User: What is the target, and how does the starting nanobody sit on it?

The target sequence: MANIKSNAKSAERARAARTVHKAEKSYLRNRIKEAKATGNSDKVNLAFKALDSKASKGLIKKSTANRLKSRLAKHVNKMNSPQNNNQ

The starting design: QVQLVESGGGLVQPGGSLRLSCAASGFTFSSAWMNWYRQVPGQGLEWVTSITDGGGAAYADSVKGRFTVSRDNPKSTVSLQMNSLKPEDTGVYYCMANNGGNKGSRHWGQGTQVTVSS

Modelled complex:
Amino acid sequence: MANIKSNAKSAERARAARTVHKAEKSYLRNRIKEAKATGNSDKVNLAFKALDSKASKGLIKKSTANRLKSRLAKHVNKMNSPQNNNQ
Amino acid sequence: QVQLVESGGGLVQPGGSLRLSCAASGFTFSSAWMNWYRQVPGQGLEWVTSITDGGGAAYADSVKGRFTVSRDNPKSTVSLQMNSLKPEDTGVYYCMANNGGNKGSRHWGQGTQVTVSS
């Protein structure tokens, strides 16, 4: 009698895909957090690249990616140039 | 001696286009973030866009889709292509360089006037 083994295999693949998707979102959040905390240009470039890539793939909306990039850029600019006044 | 010299401003009708340029010297341009800010009369400075040393760009919501920032590292220039201009885009546009983590790394140009009016 046909069992649900093929359904279980499909369910395992779906669960694995969701786990990878979660890992990708966690990776993105960590890159943003580290860039924000350090102001390091390499970290910010990595975060920007990740934001654009994930938006292109549909993991996040383009509007969300743009807002996150905007906030990060403004934060880092303030952080890395405190000498004139605190803007 | 860090210098940033903006050019390309002018008077344009609504819906028109302008291309601003910022010529930079006196620092390692390829390692710097380049930024455009604008001063609207009676308001403080408003961030418009940034382009990182790696070429990644971010835009204010008010200009996204209409403005495009680019850089030419061999020529030490950053450009701002402004399309579909609106009266609310009127202001003095400043180029700013930020070397990241370096004391005294934030440098400003003199500004170039952009006026969008019938």
């Amino acid at each position: 009698m046909a069992n649900i083994k093929s359904n279980a295999k499909s369910a395992e693949r779906a669960r694995a895909a969701r786990t990878v998707h979660k890992a990708e979102k966690s990776y993105l959040r960590n890159r943003i957090k580290e860039a924000k905390a350090t102001g390091n240009s390499d970290k910010v470039n990595l975060a920007f690249k990740a934001l654009d890539s994930k938006a292109s793939k549909g993991l996040i909306k383009k509007s969300t990616a743009n807002r996150l990039k905007s906030r990060l850029a403004k934060h880092v600019n303030k952080m890395n140039s405190p000498q004139n006044n605190n803007q | 001696q860090v210098q940033l010299v903006e050019s390309g401003g002018g008077l344009v009708q609504p819906g028109g286009s302008l291309r601003l340029s910022c010529a930079a010297s006196g620092f390692t341009f390829s390692s710097a973030w380049m930024n455009w800010y604008r001063q609207v009369p009676g308001q403080g400075l408003e961030w418009v866009t940034s382009i990182t040393d790696g070429g990644g760009a971010a835009y204010a919501d008010s200009v996204k889709g209409r403005f495009t920032v680019s850089r030419d590292n061999p020529k030490s220039t950053v450009s701002l292509q402004m399309n579909s201009l609106k009266p609310e885009d009127t202001g003095v546009y400043y180029c700013m360089a930020n070397n990241g983590g370096n004391k005294g790394s934030r440098h400003w140009g003199q500004g170039t006037q952009v006026t969008v009016s019938s």

Model: The target is 30S ribosomal protein S20 from Mycoplasmoides. All structures and binding outcomes here are computed estimates, and none has been measured. Numbering is sequential along each chain, without an antibody scheme.

The nanobody lies across a mostly helical surface. Its Trp33, in CDR1, hydrogen-bonds to target Ser41 and rests against Val44, Ala73 and Val76. Binder Asn35, Ser50 and Asn98 hydrogen-bond to target Asn77. CDR2 runs past target Asn45, Phe48, Lys69 and Ser70, framework Trp47 covers target Ser70 and Lys74, and CDR3 reaches target Asn80.

User: What does Ser50Trp do in the binder's CDR2?

Model: It ranks far lower than the starting design. Ser50 offers a small hydroxyl to target Asn77, whereas with tryptophan the model finds no reliable placement for the nanobody. The indole is probably too bulky for this spot within the interface. The start remains the working design, the one each step builds on and is compared with.

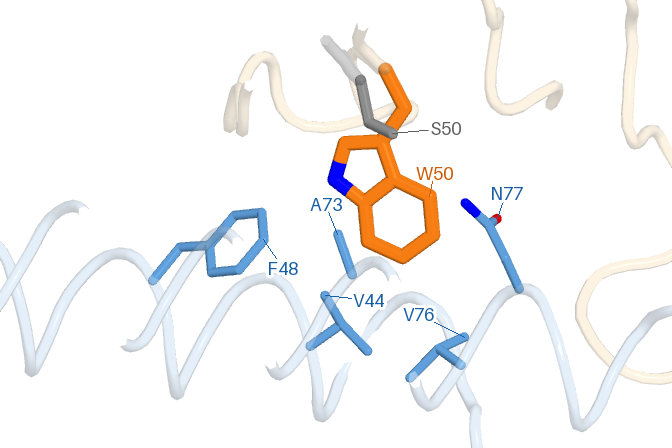
Ser50Trp near target Phe48, Ala73 and Asn77, with the old side chain gray, the new one orange and target residues blue. Here and below, any dashes link polar atoms that lie close in one sampled model; the text counts only contacts that most of the models share.

User: How about Gly56Phe in CDR2 with Lys103His in CDR3?

Model: The pair scores far below the working design and is dropped. Gly56 only grazes target Phe48, Lys103 has no lasting contact, and the variant has no dependable docked position. A phenyl ring might crowd the target where glycine fits, but this step cannot separate the replacements.

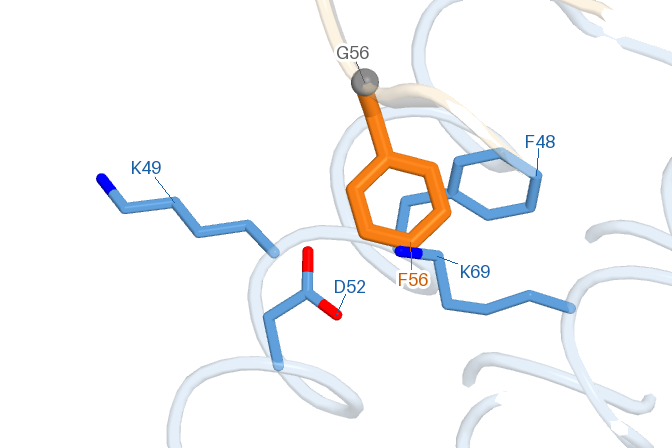
Gly56Phe, laid onto the earlier pose, near target Phe48, Asp52 and Lys69.

User: And Asn98Asp in CDR3?

Model: It is much less likely to bind, by the model. Asn98 hydrogen-bonds to target Asn77, and with aspartate the complex becomes uncertain. The shape is nearly the same, so the likely cost is exchanging a neutral amide, which can donate hydrogen bonds, for a charged group that only accepts them.

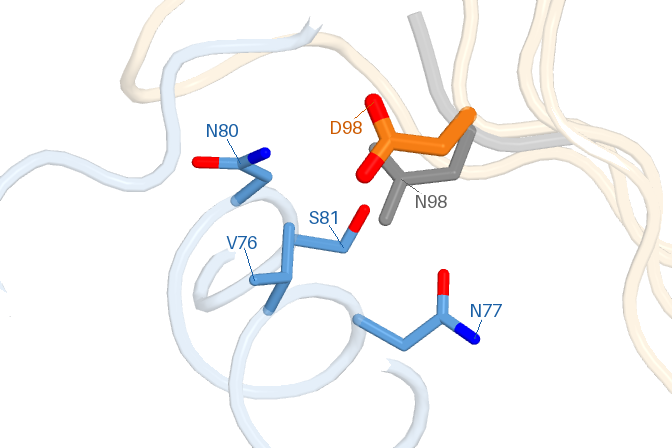
Asn98Asp, overlaid on the earlier pose, beside target Asn77 and Asn80.

User: What about Asn98Glu with Asn102Lys, both in CDR3?

Model: This combination is computed to be strongly unfavorable. The amide that meets target Asn77 again becomes an acid, while Asn102, which brushes target Asn80, becomes long and positive. No trustworthy pose emerges. The result fits a dislike of acids at 98, though the lysine may contribute.

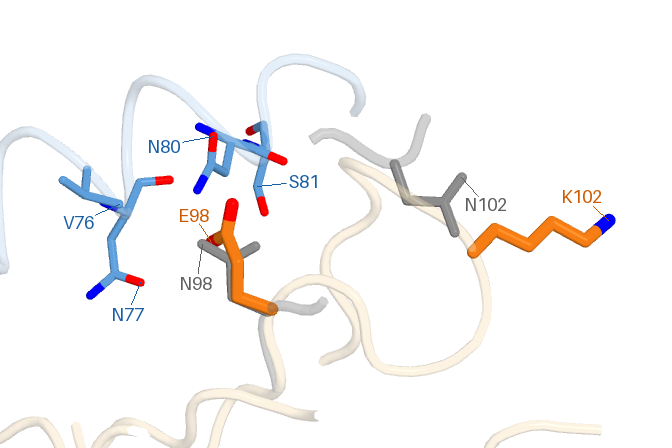
Asn98Glu and Asn102Lys, placed on the earlier pose, near target Asn77, Asn80 and Ser81.

User: What happens with Ala57Gly in CDR2?

Model: It ranks lower, and its placement is uncertain. Ala57 hydrogen-bonds to target Lys69 through its backbone, which glycine could also do. The contacts therefore do not explain the drop, although glycine's flexibility may loosen this stretch. Alanine stays.

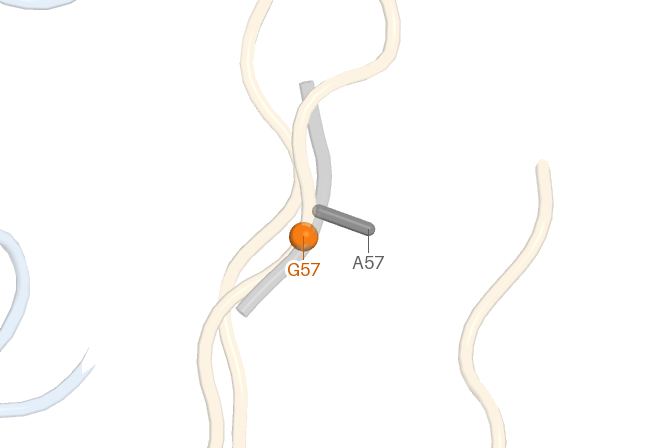
Ala57Gly, with no target residue close enough to be drawn.

User: How does Asn35Gly in CDR1 fare alongside Gly101Ala in CDR3?

Model: Together they score well below the working design, with no settled pose. Glycine removes the side chain that Asn35 uses to bond with target Asn77. Alanine restricts the backbone at 101, which hydrogen-bonds to target Asn80. Either could matter, and neither is kept.

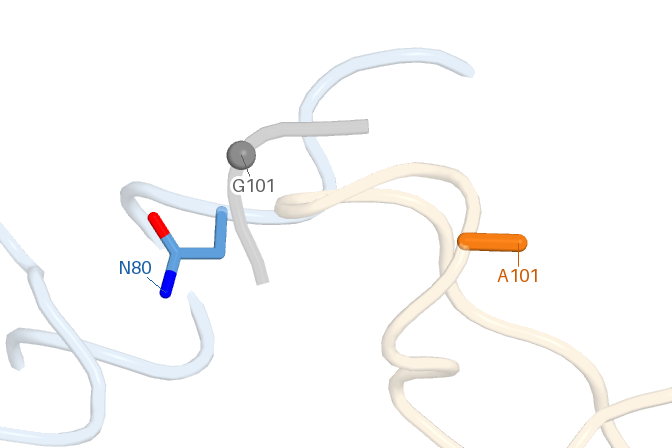
Gly101Ala, superimposed on the earlier pose, beside target Asn80.

User: And Asn35Tyr with Gly54Ile in CDR2?

Model: The model makes this pair far less likely to bind and cannot place it reliably. A large ring replaces the amide facing target Asn77, and a branched, greasy side chain appears where Gly54 skims target Asn45. Crowding is plausible at either site, so the blame cannot be assigned.

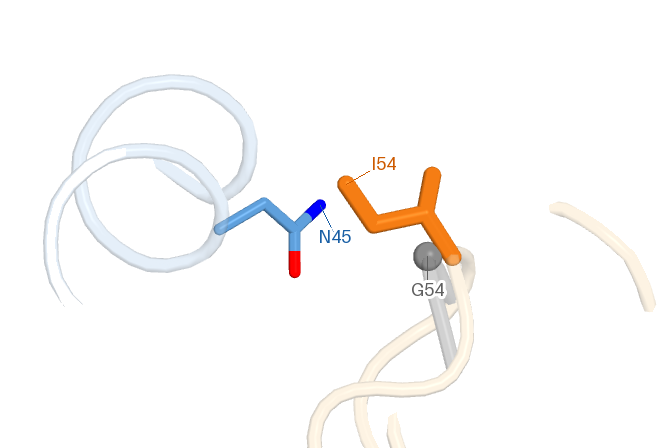
Gly54Ile, laid onto the earlier pose, next to target Asn45.

User: What does Trp33Ala do in CDR1?

Model: It ranks much lower. Trp33 combines a hydrogen bond to target Ser41 with broad nonpolar contact against Val44, Ala73 and Val76. A methyl group can supply neither, which probably explains why the variant has no convincing pose.

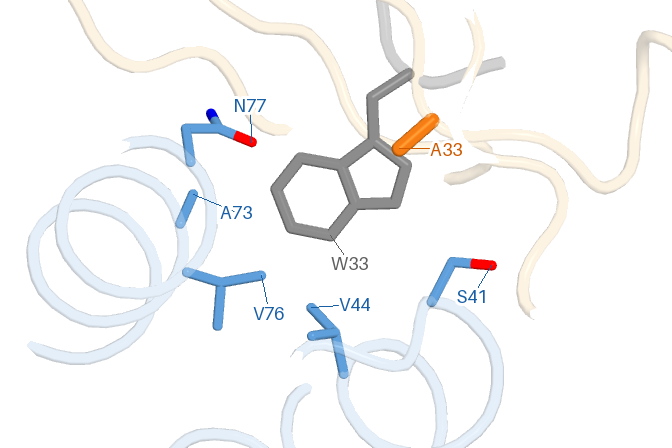
Trp33Ala facing target Ser41, Val44, Ala73 and Val76.

User: How about Ser105Arg in CDR3?

Model: It scores about level with the working design. Serine lightly touches target Asn80, and arginine merely brushes Asn80 and Pro82. This position seems to lie at the rim, where a long charged side chain is tolerated without finding a partner. The replacement is not carried forward.

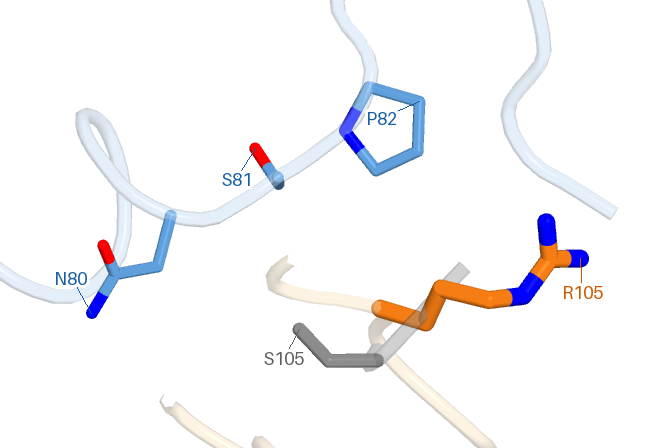
Ser105Arg near target Asn80, Ser81 and Pro82.

User: And Thr52Asp in CDR2?

Model: That is computed to be highly unfavorable, and the docking becomes unreliable. Thr52 hydrogen-bonds to target Asn45 and leans on Phe48, a mixed setting suited to its hydroxyl and methyl groups. Aspartate presumably loses the nonpolar fit and puts a charge against the ring.

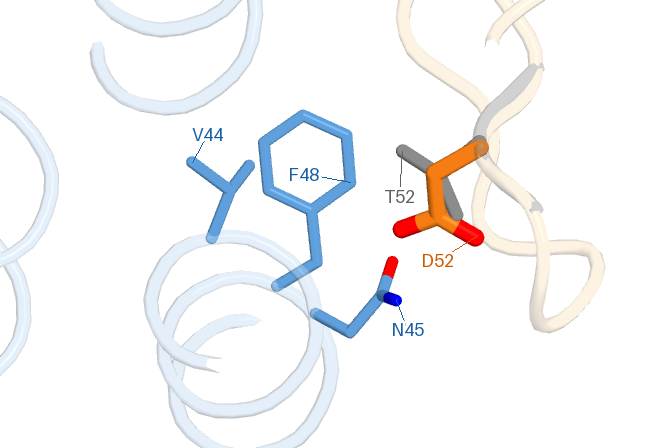
Thr52Asp, overlaid on the earlier pose, by target Val44, Asn45 and Phe48.

User: What about Asp53Ser in CDR2?

Model: It ranks higher and becomes the working design. Asp53 hydrogen-bonds to target Asn45 but sits near target Asp42, another negative charge. Serine only grazes Asn45, so relief from repulsion seems to outweigh the lost bond.

The neighbors adjust too. The backbone of binder Ser31 now bonds to target Ser41, and binder Tyr37 bonds to target Asn77 as Ser50 lets go of it.

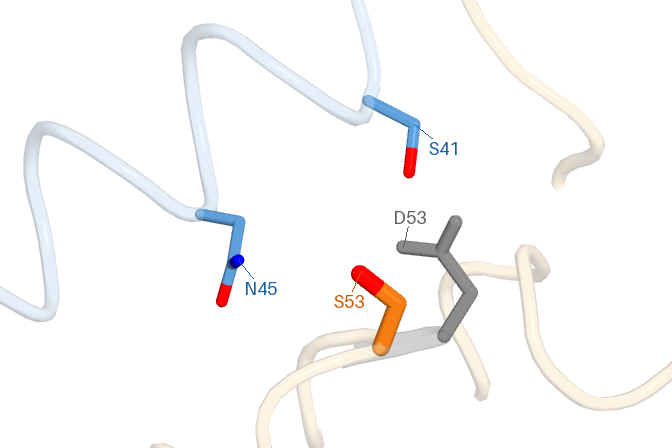
Asp53Ser beside target Ser41 and Asn45.

User: What does Ala32Tyr do in CDR1?

Model: It scores above the working design and is carried forward with Ser53. Both alanine and tyrosine make only glancing contact with target Ser41, so the effect looks indirect. Binder Trp33 now rests on Ser41, Asn99 forms a backbone-to-backbone hydrogen bond with it, and Arg106 bonds to the backbone of target Asn77.

Some contacts fade, including Trp33 with target Ala73 and Tyr37 with target Asn77. The tyrosine may brace the loops in a more suitable arrangement.

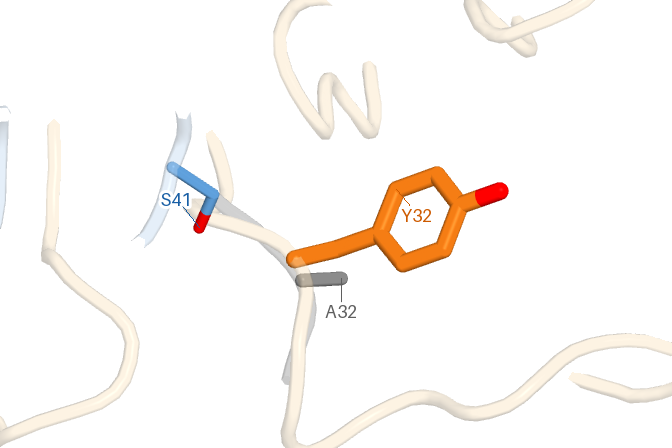
Ala32Tyr near target Ser41.

User: What happens with Ser53Asp on this background?

Model: It ranks lower, so serine stays. Aspartate hydrogen-bonds to target Ser41 and Asn45, but again brings a negative charge close to target Asp42. Binder Ser31 also loses its backbone bond to Ser41. The reversal supports the idea that extra hydrogen bonds here do not repay the repulsion.

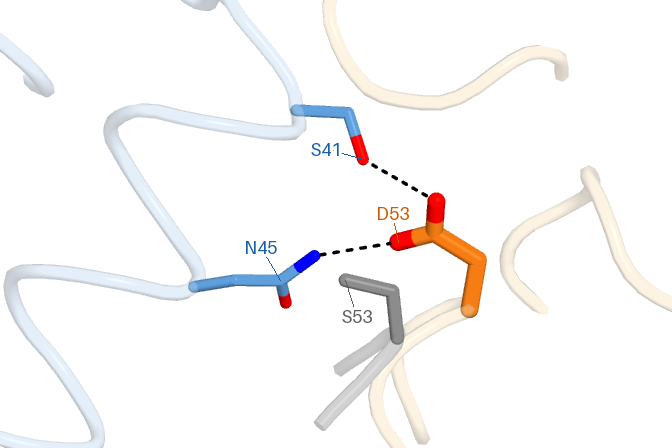
Ser53Asp next to target Ser41 and Asn45.

User: How about Gly56Ser with Gly101Pro?

Model: The pair is more likely to bind, by the model, and both join the working design. Where Gly56 only skims target Phe48 and Asp52, serine sits against Phe48 and hydrogen-bonds to Asp52 and Lys69. Its hydroxyl can donate to the acid and accept from the amine.

Gly101 has no stable contact by this stage, whereas proline rests on target Gly39 and may stiffen CDR3. Binder Trp33 also regains target Ala73, while it and Arg106 lose hydrogen bonds to target Asn77. The credit cannot be divided between the replacements.

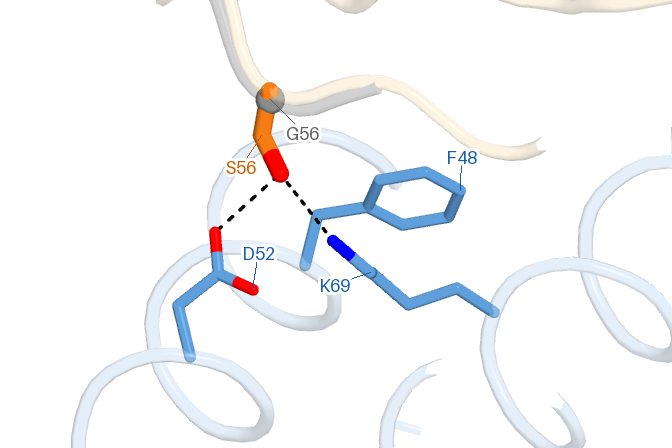
Gly56Ser among target Phe48, Asp52 and Lys69.

User: And Trp33Ala in this working design?

Model: It scores far below it, with no dependable pose. The ring now spans target Ser41, Val44, Ala73, Val76 and Asn77. Alanine could in principle keep the backbone bond to Ser41, so losing that broad surface is the likely cause.

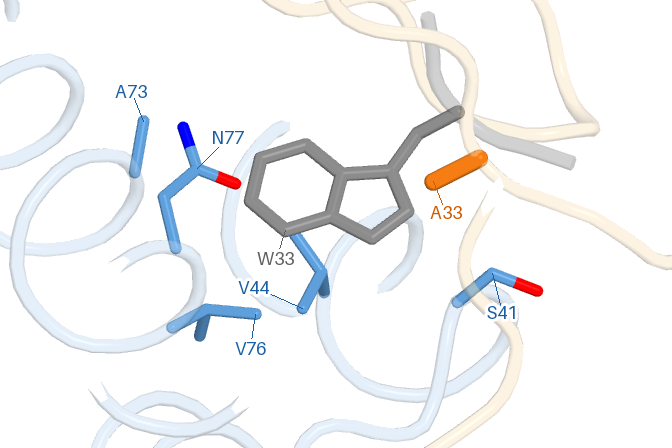
Trp33Ala opposite target Ser41, Val44, Ala73, Val76 and Asn77.

User: What does Ser56Trp do?

Model: It is computed to be very unfavorable, leaving the nanobody's position unresolved. Tryptophan removes the hydroxyl linking target Asp52 and Lys69 and adds bulk beside Phe48. Taken with the earlier phenylalanine variant, this suggests a tight site that suits a small residue.

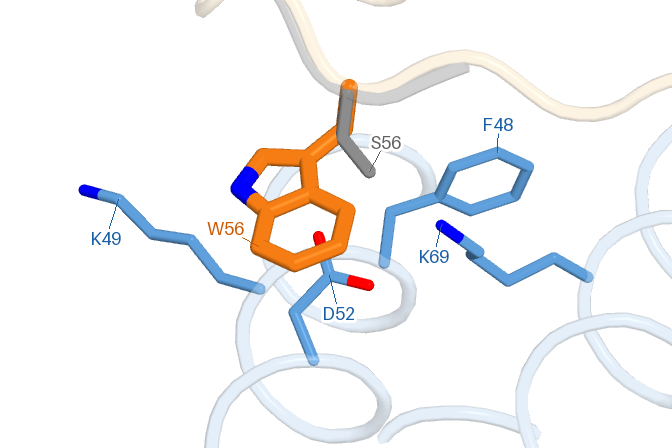
Ser56Trp, placed on the earlier pose, near target Phe48, Asp52 and Lys69.

User: How does Tyr32Arg fare?

Model: It ranks far lower and is discarded. Arginine grazes target Ser41 just as tyrosine does, and the only other change is that binder Arg106 gains contact with target Ser81. The contacts do not account for so large a drop, though arginine may support the loop poorly.

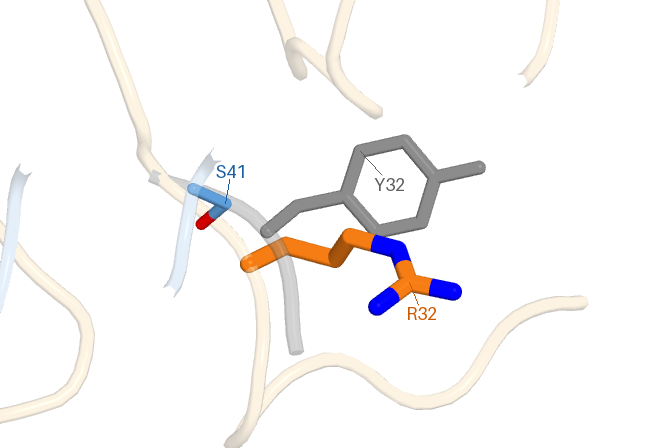
Tyr32Arg near target Ser41.

User: What about Gly54Ile with Asn99His in CDR3?

Model: This pair scores below the working design and is not kept. Gly54 now bonds to target Asn45 through its backbone, whereas isoleucine only brushes Asn45 and Lys49. His99 keeps the backbone bond that Asn99 makes to target Ser41.

Binder Ser53 gains a bond to Asn45, but Thr52 loses its own, and Trp33 comes away from Ser41. This end of the interface seems disturbed, and either replacement could be responsible.

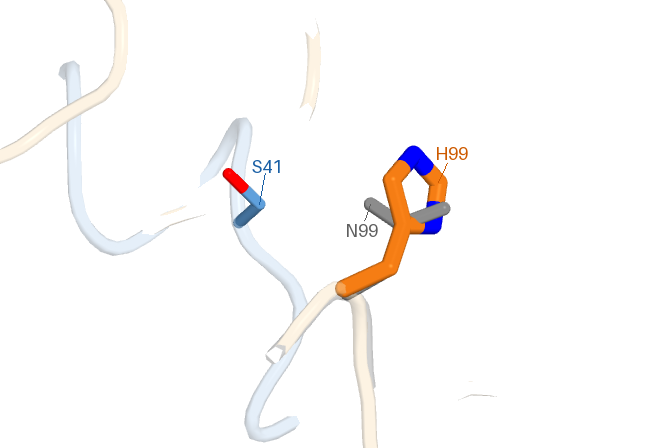
Asn99His beside target Ser41.

User: Which design comes out best overall?

Model: The one carrying Ala32Tyr, Asp53Ser, Gly56Ser and Gly101Pro. It ranks far higher than the start, and its interface is predicted with confidence.

Its sequence: QVQLVESGGGLVQPGGSLRLSCAASGFTFSSYWMNWYRQVPGQGLEWVTSITSGGSAAYADSVKGRFTVSRDNPKSTVSLQMNSLKPEDTGVYYCMANNGPNKGSRHWGQGTQVTVSS

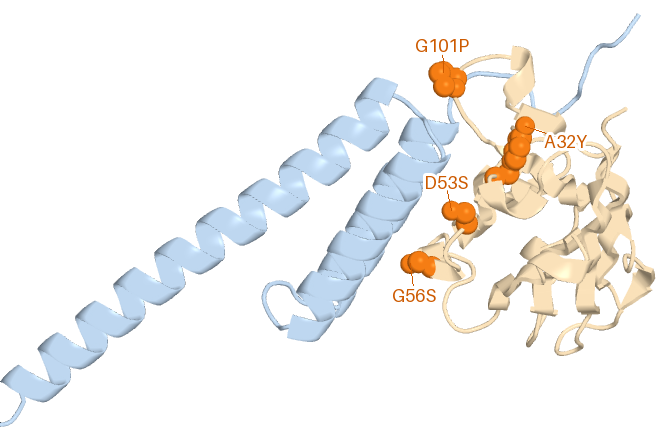
The final complex, with the target pale blue, the binder pale orange and the side chains that differ from the start as orange spheres.

User: What does this target want from a binder?

Model: The predictions favor a large aromatic, Trp33, over the target's Val44, Ala73 and Val76 patch, with Trp47 lying along target Ser70 and Lys74. Target Asn77 appears to suit neutral amides at binder 35 and 98, with clearer evidence for 98.

In CDR2, they favor small, uncharged residues: Ser50, Thr52 against target Asn45 and Phe48, Ser53 near target Asp42, and Ser56 between target Asp52 and Lys69. Backbone hydrogen bonds to target Ser41, Asn45, Lys69 and Ser70 complete the modelled fit, which argues for keeping Ala57 and, less surely, Gly54. Tyr32 seems to help indirectly, and Pro101 is supported only together with Ser56.

The predictions disfavor acids at binder 52, 53 and 98, bulky rings at 50 and 56, arginine at 32, glycine at 57, and trimming Trp33 to alanine.